The target is the ribosomal subunit interface protein of Alphaproteobacteria.

Target sequence: MQVILHNHDAVHGFESAQEFAEDVLGRALKGKSDKLTRVEIWISDENSHKGGADDKRCSMEAHPKGRKPVGVKNFAADIPAAIRGAATKLSHALEHELRK

Starting binder sequence: NSEELEGLSPEEAAEEARETFARRNIRLIRKYLRMLRRYWGEMSPEQRRRYRRLVREFKENERKGFTFESANRLYQLTAKLIGEVERDMRRRRQ

Folding the sequences together gives this model.
Amino acid sequence: MQVILHNHDAVHGFESAQEFAEDVLGRALKGKSDKLTRVEIWISDENSHKGGADDKRCSMEAHPKGRKPVGVKNFAADIPAAIRGAATKLSHALEHELRK
Amino acid sequence: NSEELEGLSPEEAAEEARETFARRNIRLIRKYLRMLRRYWGEMSPEQRRRYRRLVREFKENERKGFTFESANRLYQLTAKLIGEVERDMRRRRQ
Repeated sequence: MQVILHNHDAVHGFESAQEFAEDVLGRALKGKSDKLTRVEIWISDENSHKGGADDKRCSMEAHPKGRKPVGVKNFAADIPAAIRGAATKLSHALEHELRK
Repeated sequence: NSEELEGLSPEEAAEEARETFARRNIRLIRKYLRMLRRYWGEMSPEQRRRYRRLVREFKENERKGFTFESANRLYQLTAKLIGEVERDMRRRRQ
């Protein structure tokens, strides 16, 4: 299972988020990773000028072997929280989809 | 189902995630500063001054203890500098 963080910023600016996401998804998708080719991730700051709560968005798209992609999104106050919430949602969505 | 994370309240789990993320940022700052040191000959005088400031700030934060915010801030500044230096190197090579 490959984890791909899509980002329009510099490569080094998101290496920390990439490694964190790999760790979180490795735990959240334990037992499911053999059935996936990749998980694609997007992280964005939805409203930084207002300082509002939950302004970090994490979107994830899992690609099961021989099945349609499964996508989720999560908003949180910081990057690690956004990633964790998205990974939890993705695990639940995959569990449902992979039972079919 | 992680035993350590399953025994935590939502607030404790969020704090654990912030600490884990901060530790990754600190490790990457250290990695990038080592890379920048190897790139010394590729840096402009202004980039070298930024590099020295980052090393000084890193050591100060190691001494007094990093916070989530200071680790994240220093990570972003260091990543920006190394990205600039590597872009300059690529432009010189065409």

All structures and binding effects described here are computed, and none has been measured.

The first design places phenylalanine at the position of the binder's Tyr32, in helix 2. The tyrosine packs against His12 in a target loop and hydrogen-bonds to both the backbone of that histidine and the target's Glu15. Swapping in phenylalanine is predicted to leave a weaker binder, and the starting design remains the parent sequence, on which the next mutation is made. The variant has no reliable bound structure. Because phenylalanine keeps the ring and lacks only the hydroxyl, the lost hydrogen bonds are the likely cause.

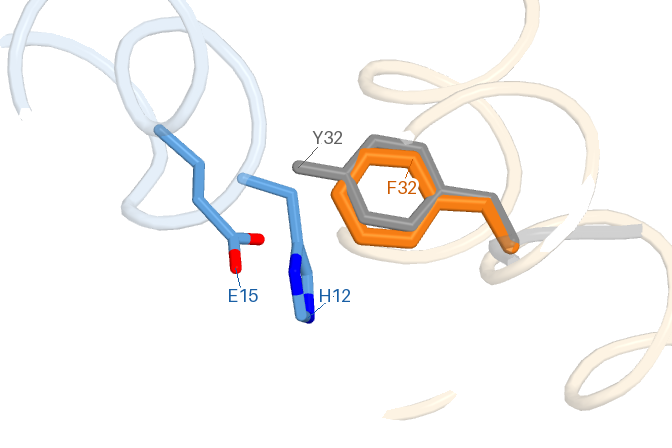
Phenylalanine (new side chain, orange) in place of Tyr32 (old side chain, gray), overlaid on the parent's pose beside the target's His12 and Glu15 (blue). These views use one predicted model apiece and draw its polar contacts as dashes; the discussion ignores those that don't recur across predictions.

The next design has tryptophan in place of Phe68, a residue of binder helix 4 that rests against the target's Asp78 and Pro80. Predicted binding by this variant trails that of the parent sequence, which is retained. Its position on the target is uncertain. Aromatic rings often stack well on proline, but the larger indole may not fit the space that suits a phenyl ring.

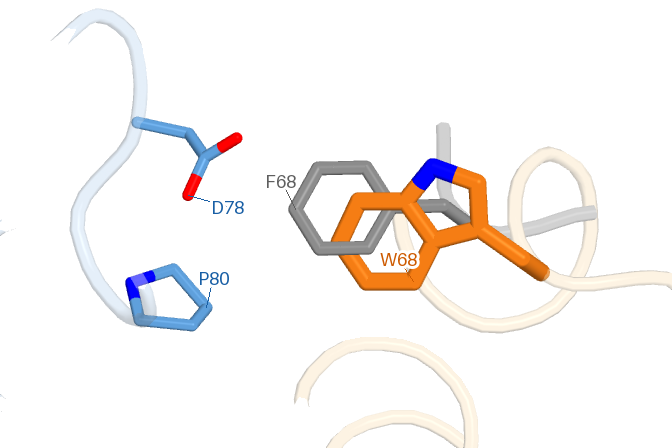
Tryptophan in place of Phe68, with the target's Asp78 and Pro80.

Also in helix 4, Tyr75 packs against the target's Gly13 and Ser16 and hydrogen-bonds to the backbone at His12, Gly13, Glu15 and Ser16. Carrying phenylalanine here, the binder forms a modelled interaction weaker than that of the parent sequence, so the tyrosine stays. No dependable pose emerges. The hydroxyl probably anchors the stretch where the target's loop runs into a helix, and a bare ring cannot satisfy those backbone groups.

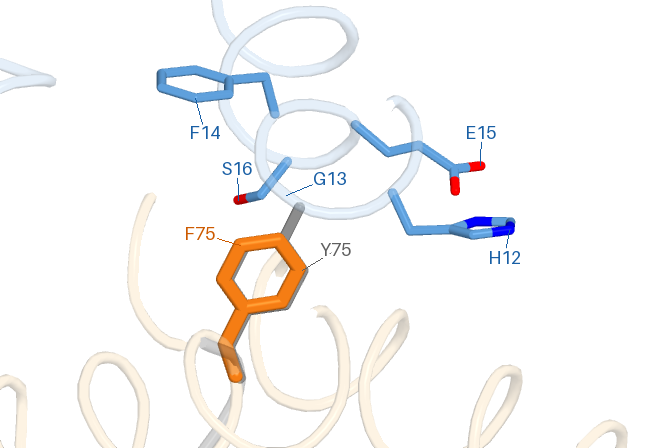
Phenylalanine in place of Tyr75, overlaid on the parent's pose near target residues His12 through Ser16.

Farther along helix 4, Glu86 hydrogen-bonds to the target's His12. Lysine in its place may render the binder less potent, according to the prediction, and is not kept. The variant cannot be placed on the target with confidence. A carboxylate accepts hydrogen bonds from histidine readily, whereas lysine is a positively charged donor, so the mutation plausibly removes a well-matched partner.

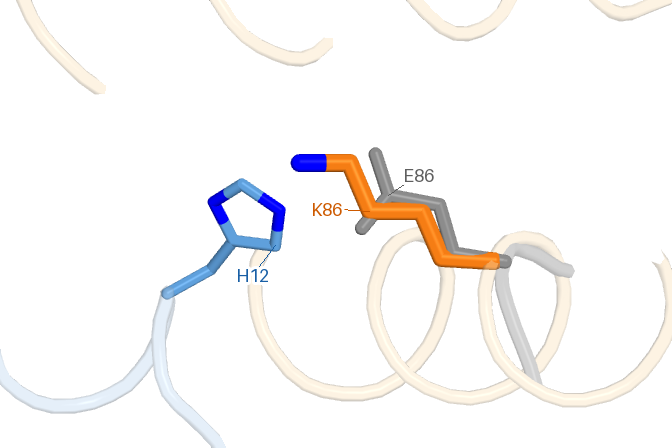
Lysine in place of Glu86, overlaid on the parent's pose next to the target's His12.

One helical turn back, the binder's Ile82 packs against the same histidine, and the next design substitutes leucine. The swap is expected to give a stronger binder, and this design becomes the parent sequence. Leu82 also packs against His12, so the contacts alone do not explain the gain. Leucine branches farther from the backbone and favors helices more than isoleucine does, which may improve its fit against the ring or steady helix 4.

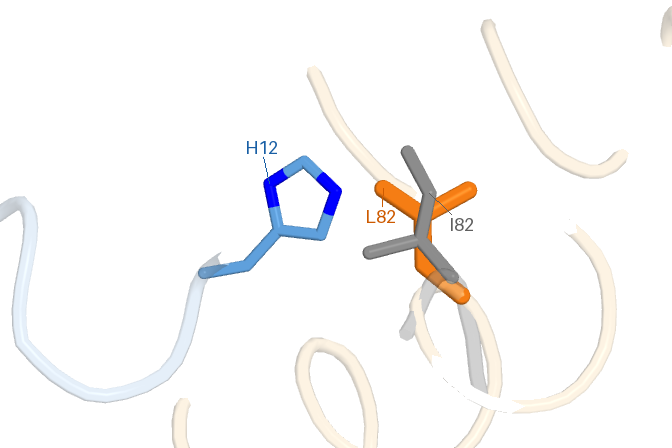
Leucine in place of Ile82, with the target's His12.

With Leu82 carried forward, the following design has leucine in place of Phe21. This ring projects from binder helix 2 into a hydrophobic patch formed by the target's Ala17, Phe20, Ile79 and Pro80. Computed binding falls far behind that of the parent sequence, and the mutation is dropped. There is no trustworthy structure to inspect. Leucine is hydrophobic too, but it probably lacks the broad, flat surface needed to span the patch.

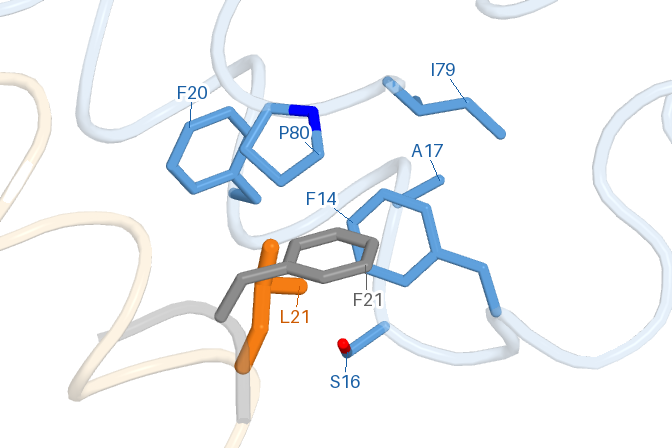
Leucine in place of Phe21, among the target's Phe14, Ser16, Ala17, Phe20, Ile79 and Pro80.

Asn25, a turn along helix 2, hydrogen-bonds to the target's Ser16. With serine at position 25, the binder's predicted interaction is much weaker than that of the parent sequence, which stands. The bound arrangement is left unresolved. Serine can form hydrogen bonds, but its shorter side chain may fail to reach across the interface.

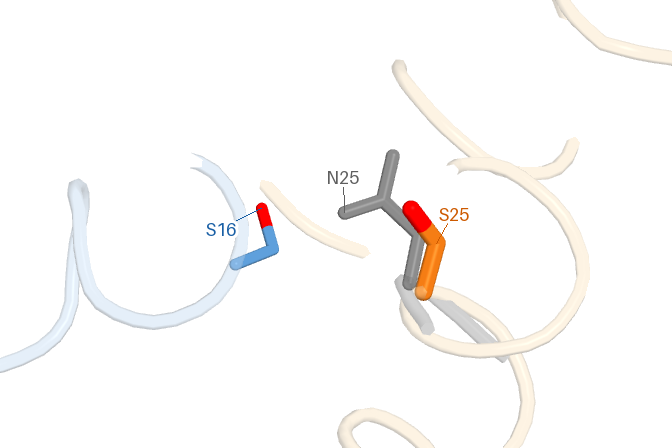
Serine in place of Asn25, overlaid on the parent's pose opposite the target's Ser16.

The next design puts glutamine in place of Leu28, which lies in helix 2 against the target's Glu15 and Ser16. The computation suggests that glutamine may render the binder far less potent, so leucine is retained. The variant finds no well-defined pose. Although both target residues are polar, they also present carbon atoms for packing, and an amide lodged against them may give up its water without finding good partners.

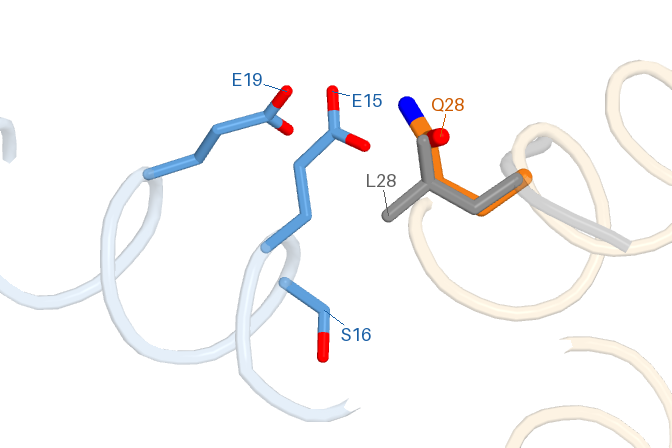
Glutamine in place of Leu28, overlaid on the parent's pose by the target's Glu15, Ser16 and Glu19.

In the parent sequence, Glu86 now packs against the target's His12 as well as hydrogen-bonding to it. Swapping in histidine is predicted to leave a much weaker binder, and the glutamate stays. The model offers no secure placement for this variant. Histidine and lysine differ greatly in shape, yet both remove the negative charge, which suggests that His12 is best served by a carboxylate at this position.

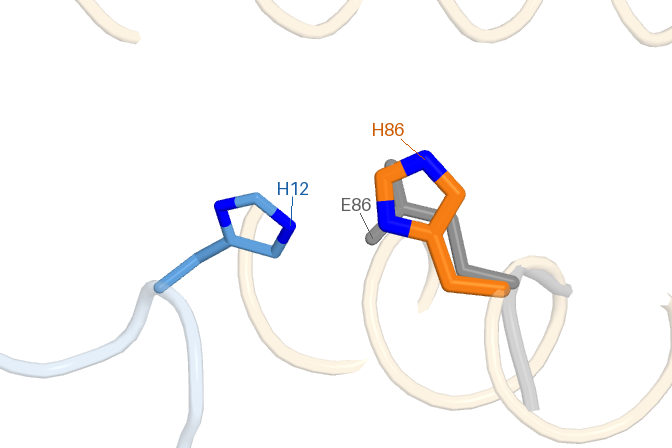
Histidine in place of Glu86, overlaid on the parent's pose beside the target's His12.

Another design has methionine in place of Tyr32, the binder residue that packs on the target's His12 and hydrogen-bonds to its backbone and to Glu15. Modelled binding trails that of the parent sequence by a wide margin, and the mutation is set aside. Its contacts cannot be read reliably. Methionine lacks the hydroxyl, as phenylalanine does, and gives up the ring too. Both results fit a need for a hydrogen-bonding group held at the end of a rigid side chain.

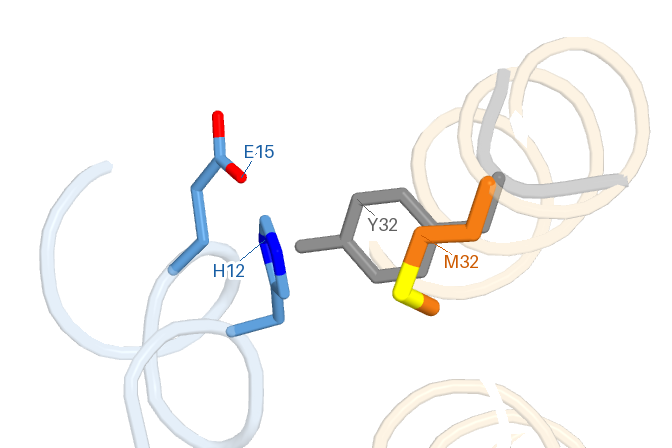
Methionine in place of Tyr32, overlaid on the parent's pose with the target's His12 and Glu15.

Valine next replaces the binder's Phe21, the ring that contacts the target's Ala17, Phe20, Ile79 and Pro80. Carrying valine, the binder forms a far weaker computed interaction, and the parent sequence is unchanged. No convincing complex is obtained. Valine is smaller still than leucine and would probably leave much of the patch uncovered, so hydrophobicity without sufficient size appears inadequate here.

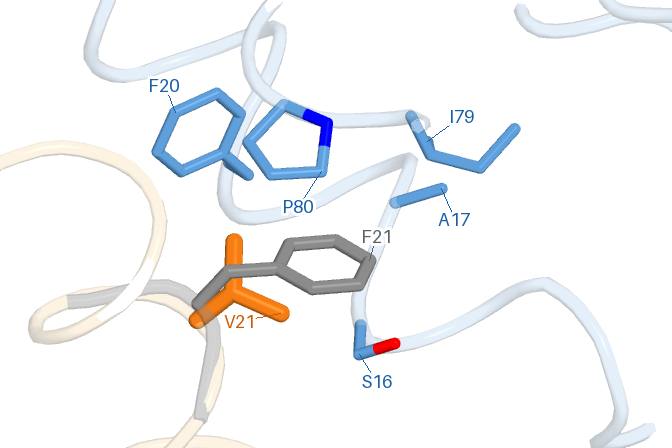
Valine in place of Phe21, overlaid on the parent's pose among the target's Ser16, Ala17, Phe20, Ile79 and Pro80.

Gly83, in binder helix 4, only grazes the target's His12. Tyrosine in its place is predicted to make the binder much less potent and is not adopted. How this variant would sit on the target is unclear. A position with little contact does not necessarily have room to spare, and the large ring may crowd the target's loop or the binder side chains already gathered around His12.

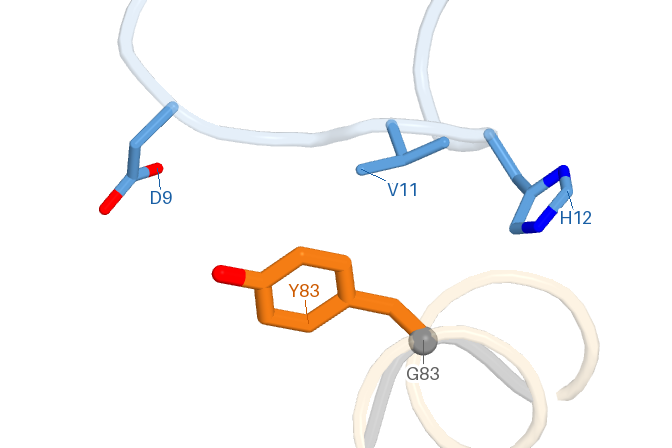
Tyrosine in place of Gly83, overlaid on the parent's pose near the target's Asp9, Val11 and His12.

The next design has aspartate in place of Asn25, the binder's hydrogen-bond partner for the target's Ser16. This swap is expected to leave a far weaker binder, so asparagine is kept. Again the pose is indeterminate. Aspartate has nearly the same shape, but it cannot donate a hydrogen bond and brings negative charge toward a helix bearing the target's Glu15 and Glu19. Together with the serine result, this suggests that both the reach and the neutral amide of asparagine matter.

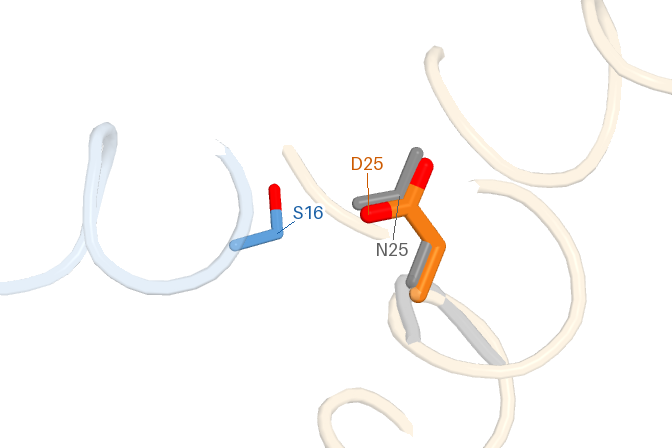
Aspartate in place of Asn25, overlaid on the parent's pose opposite the target's Ser16.

The neighboring Arg24 of the binder packs against the target's Glu19 and Phe20 and forms salt bridges with Glu19 and Asp23. The following design replaces it with isoleucine. Predicted binding far surpasses that of the parent sequence, and this design, carrying Ile24 and Leu82, becomes the new parent. Ile24 packs against the target's Ser16, Glu19 and Phe20. The arginine's salt bridges are gone, and the binder's Phe21 loses its contact with the target's Ala17. A compact hydrophobic side chain probably extends the nonpolar contact around Phe20, which may be worth more than ion pairs that compete with water and must immobilize a flexible arginine.

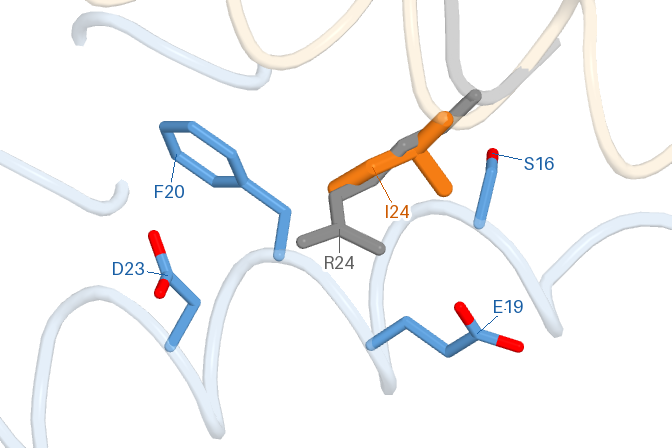
Isoleucine in place of Arg24, with the target's Ser16, Glu19, Phe20 and Asp23.

On this new parent, serine is introduced in place of Ala79, a helix 4 residue that packs against the target's His12. The binder's modelled interaction roughly matches that of the parent sequence, and alanine is retained. Ser79 only brushes His12 and Gly13, and the binder's Gln76 loses a hydrogen bond to the backbone of the target's Gly13. The position seems to tolerate either small residue, with no evident benefit from the hydroxyl.

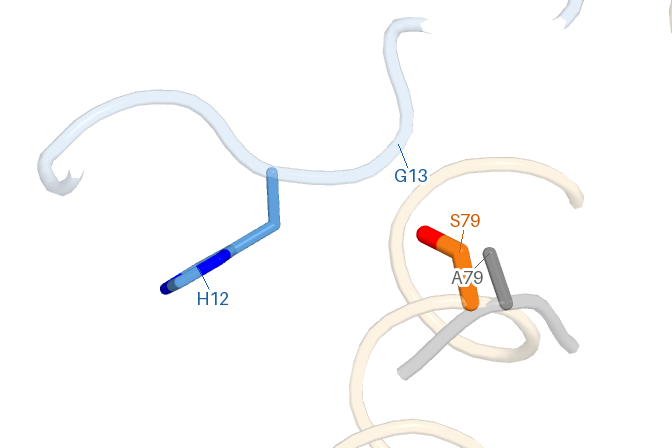
Serine in place of Ala79, with the target's His12 and Gly13.

Valine in place of Phe21 is now examined with Ile24 present, where the phenylalanine packs against the target's Ser16, Phe20, Ile79 and Pro80. The prediction is that valine may render this binder far less potent, and the parent sequence stands. The variant lacks a credible pose. The added hydrophobic contact from Ile24 apparently cannot substitute for the ring.

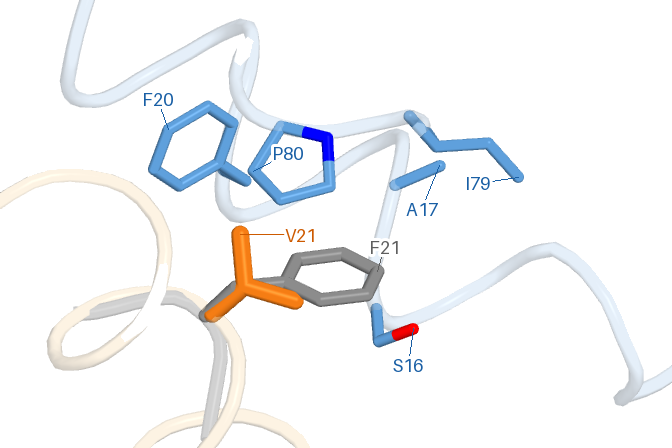
Valine in place of Phe21, overlaid on the parent's pose near the target's Ser16, Ala17, Phe20, Ile79 and Pro80.

Another design has methionine in place of Leu82, which packs against the target's His12. Swapping in methionine is predicted to leave an about equally good binder, and leucine stays. Met82 keeps the packing on His12, while the binder's Ala17 loses contact with the target's Arg84 and its Gln76 loses the hydrogen bond to the target's Gly13 backbone. Leucine and methionine both favor helices and neither branches at the beta carbon, which may be what distinguishes them from isoleucine.

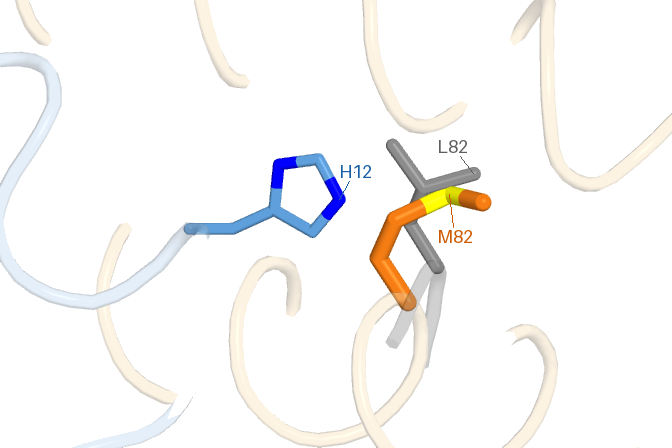
Methionine in place of Leu82, with the target's His12.

The best design overall therefore has isoleucine in place of Arg24 and leucine in place of Ile82. It is predicted to bind far better than the starting design, and its interface is modelled with confidence.

Final binder sequence: NSEELEGLSPEEAAEEARETFARINIRLIRKYLRMLRRYWGEMSPEQRRRYRRLVREFKENERKGFTFESANRLYQLTAKLLGEVERDMRRRRQ

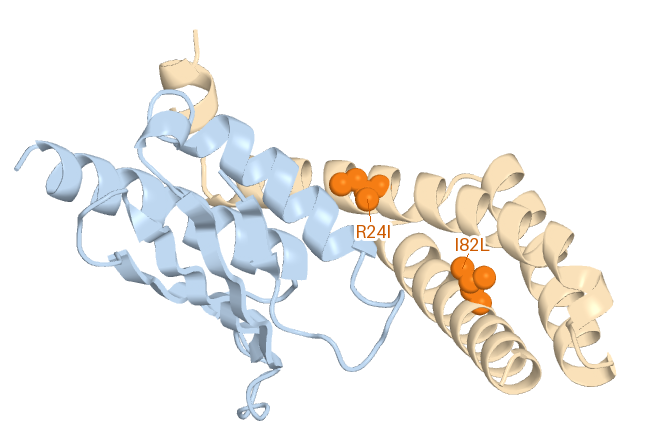
The whole final complex, with the target in pale blue, the binder in pale orange and the side chains that differ from the start as orange spheres.

For this target, the predictions favor a binder that covers the hydrophobic patch at Phe20, Ile79 and Pro80. On the binder, that means phenylalanine at position 21, a compact hydrophobic residue such as isoleucine at 24, and phenylalanine rather than tryptophan at 68. Beside the target's Glu15 and Ser16, they favor the nonpolar Leu28 and the neutral amide of Asn25. The binder's Arg18, Arg27 and Lys31 form modelled salt bridges with the target's Asp78, Glu19 and Glu15, respectively, although no design tests their contribution.

Around the target's His12 loop, the predictions favor the hydroxyls of binder residues Tyr32 and Tyr75, a carboxylate at 86, leucine or methionine at 82, and a small side chain at 79. They disfavor shrinking Phe21, removing either tyrosine hydroxyl, shortening or charging Asn25, making Leu28 polar, replacing Glu86 with lysine or histidine, and putting a bulky ring at Gly83.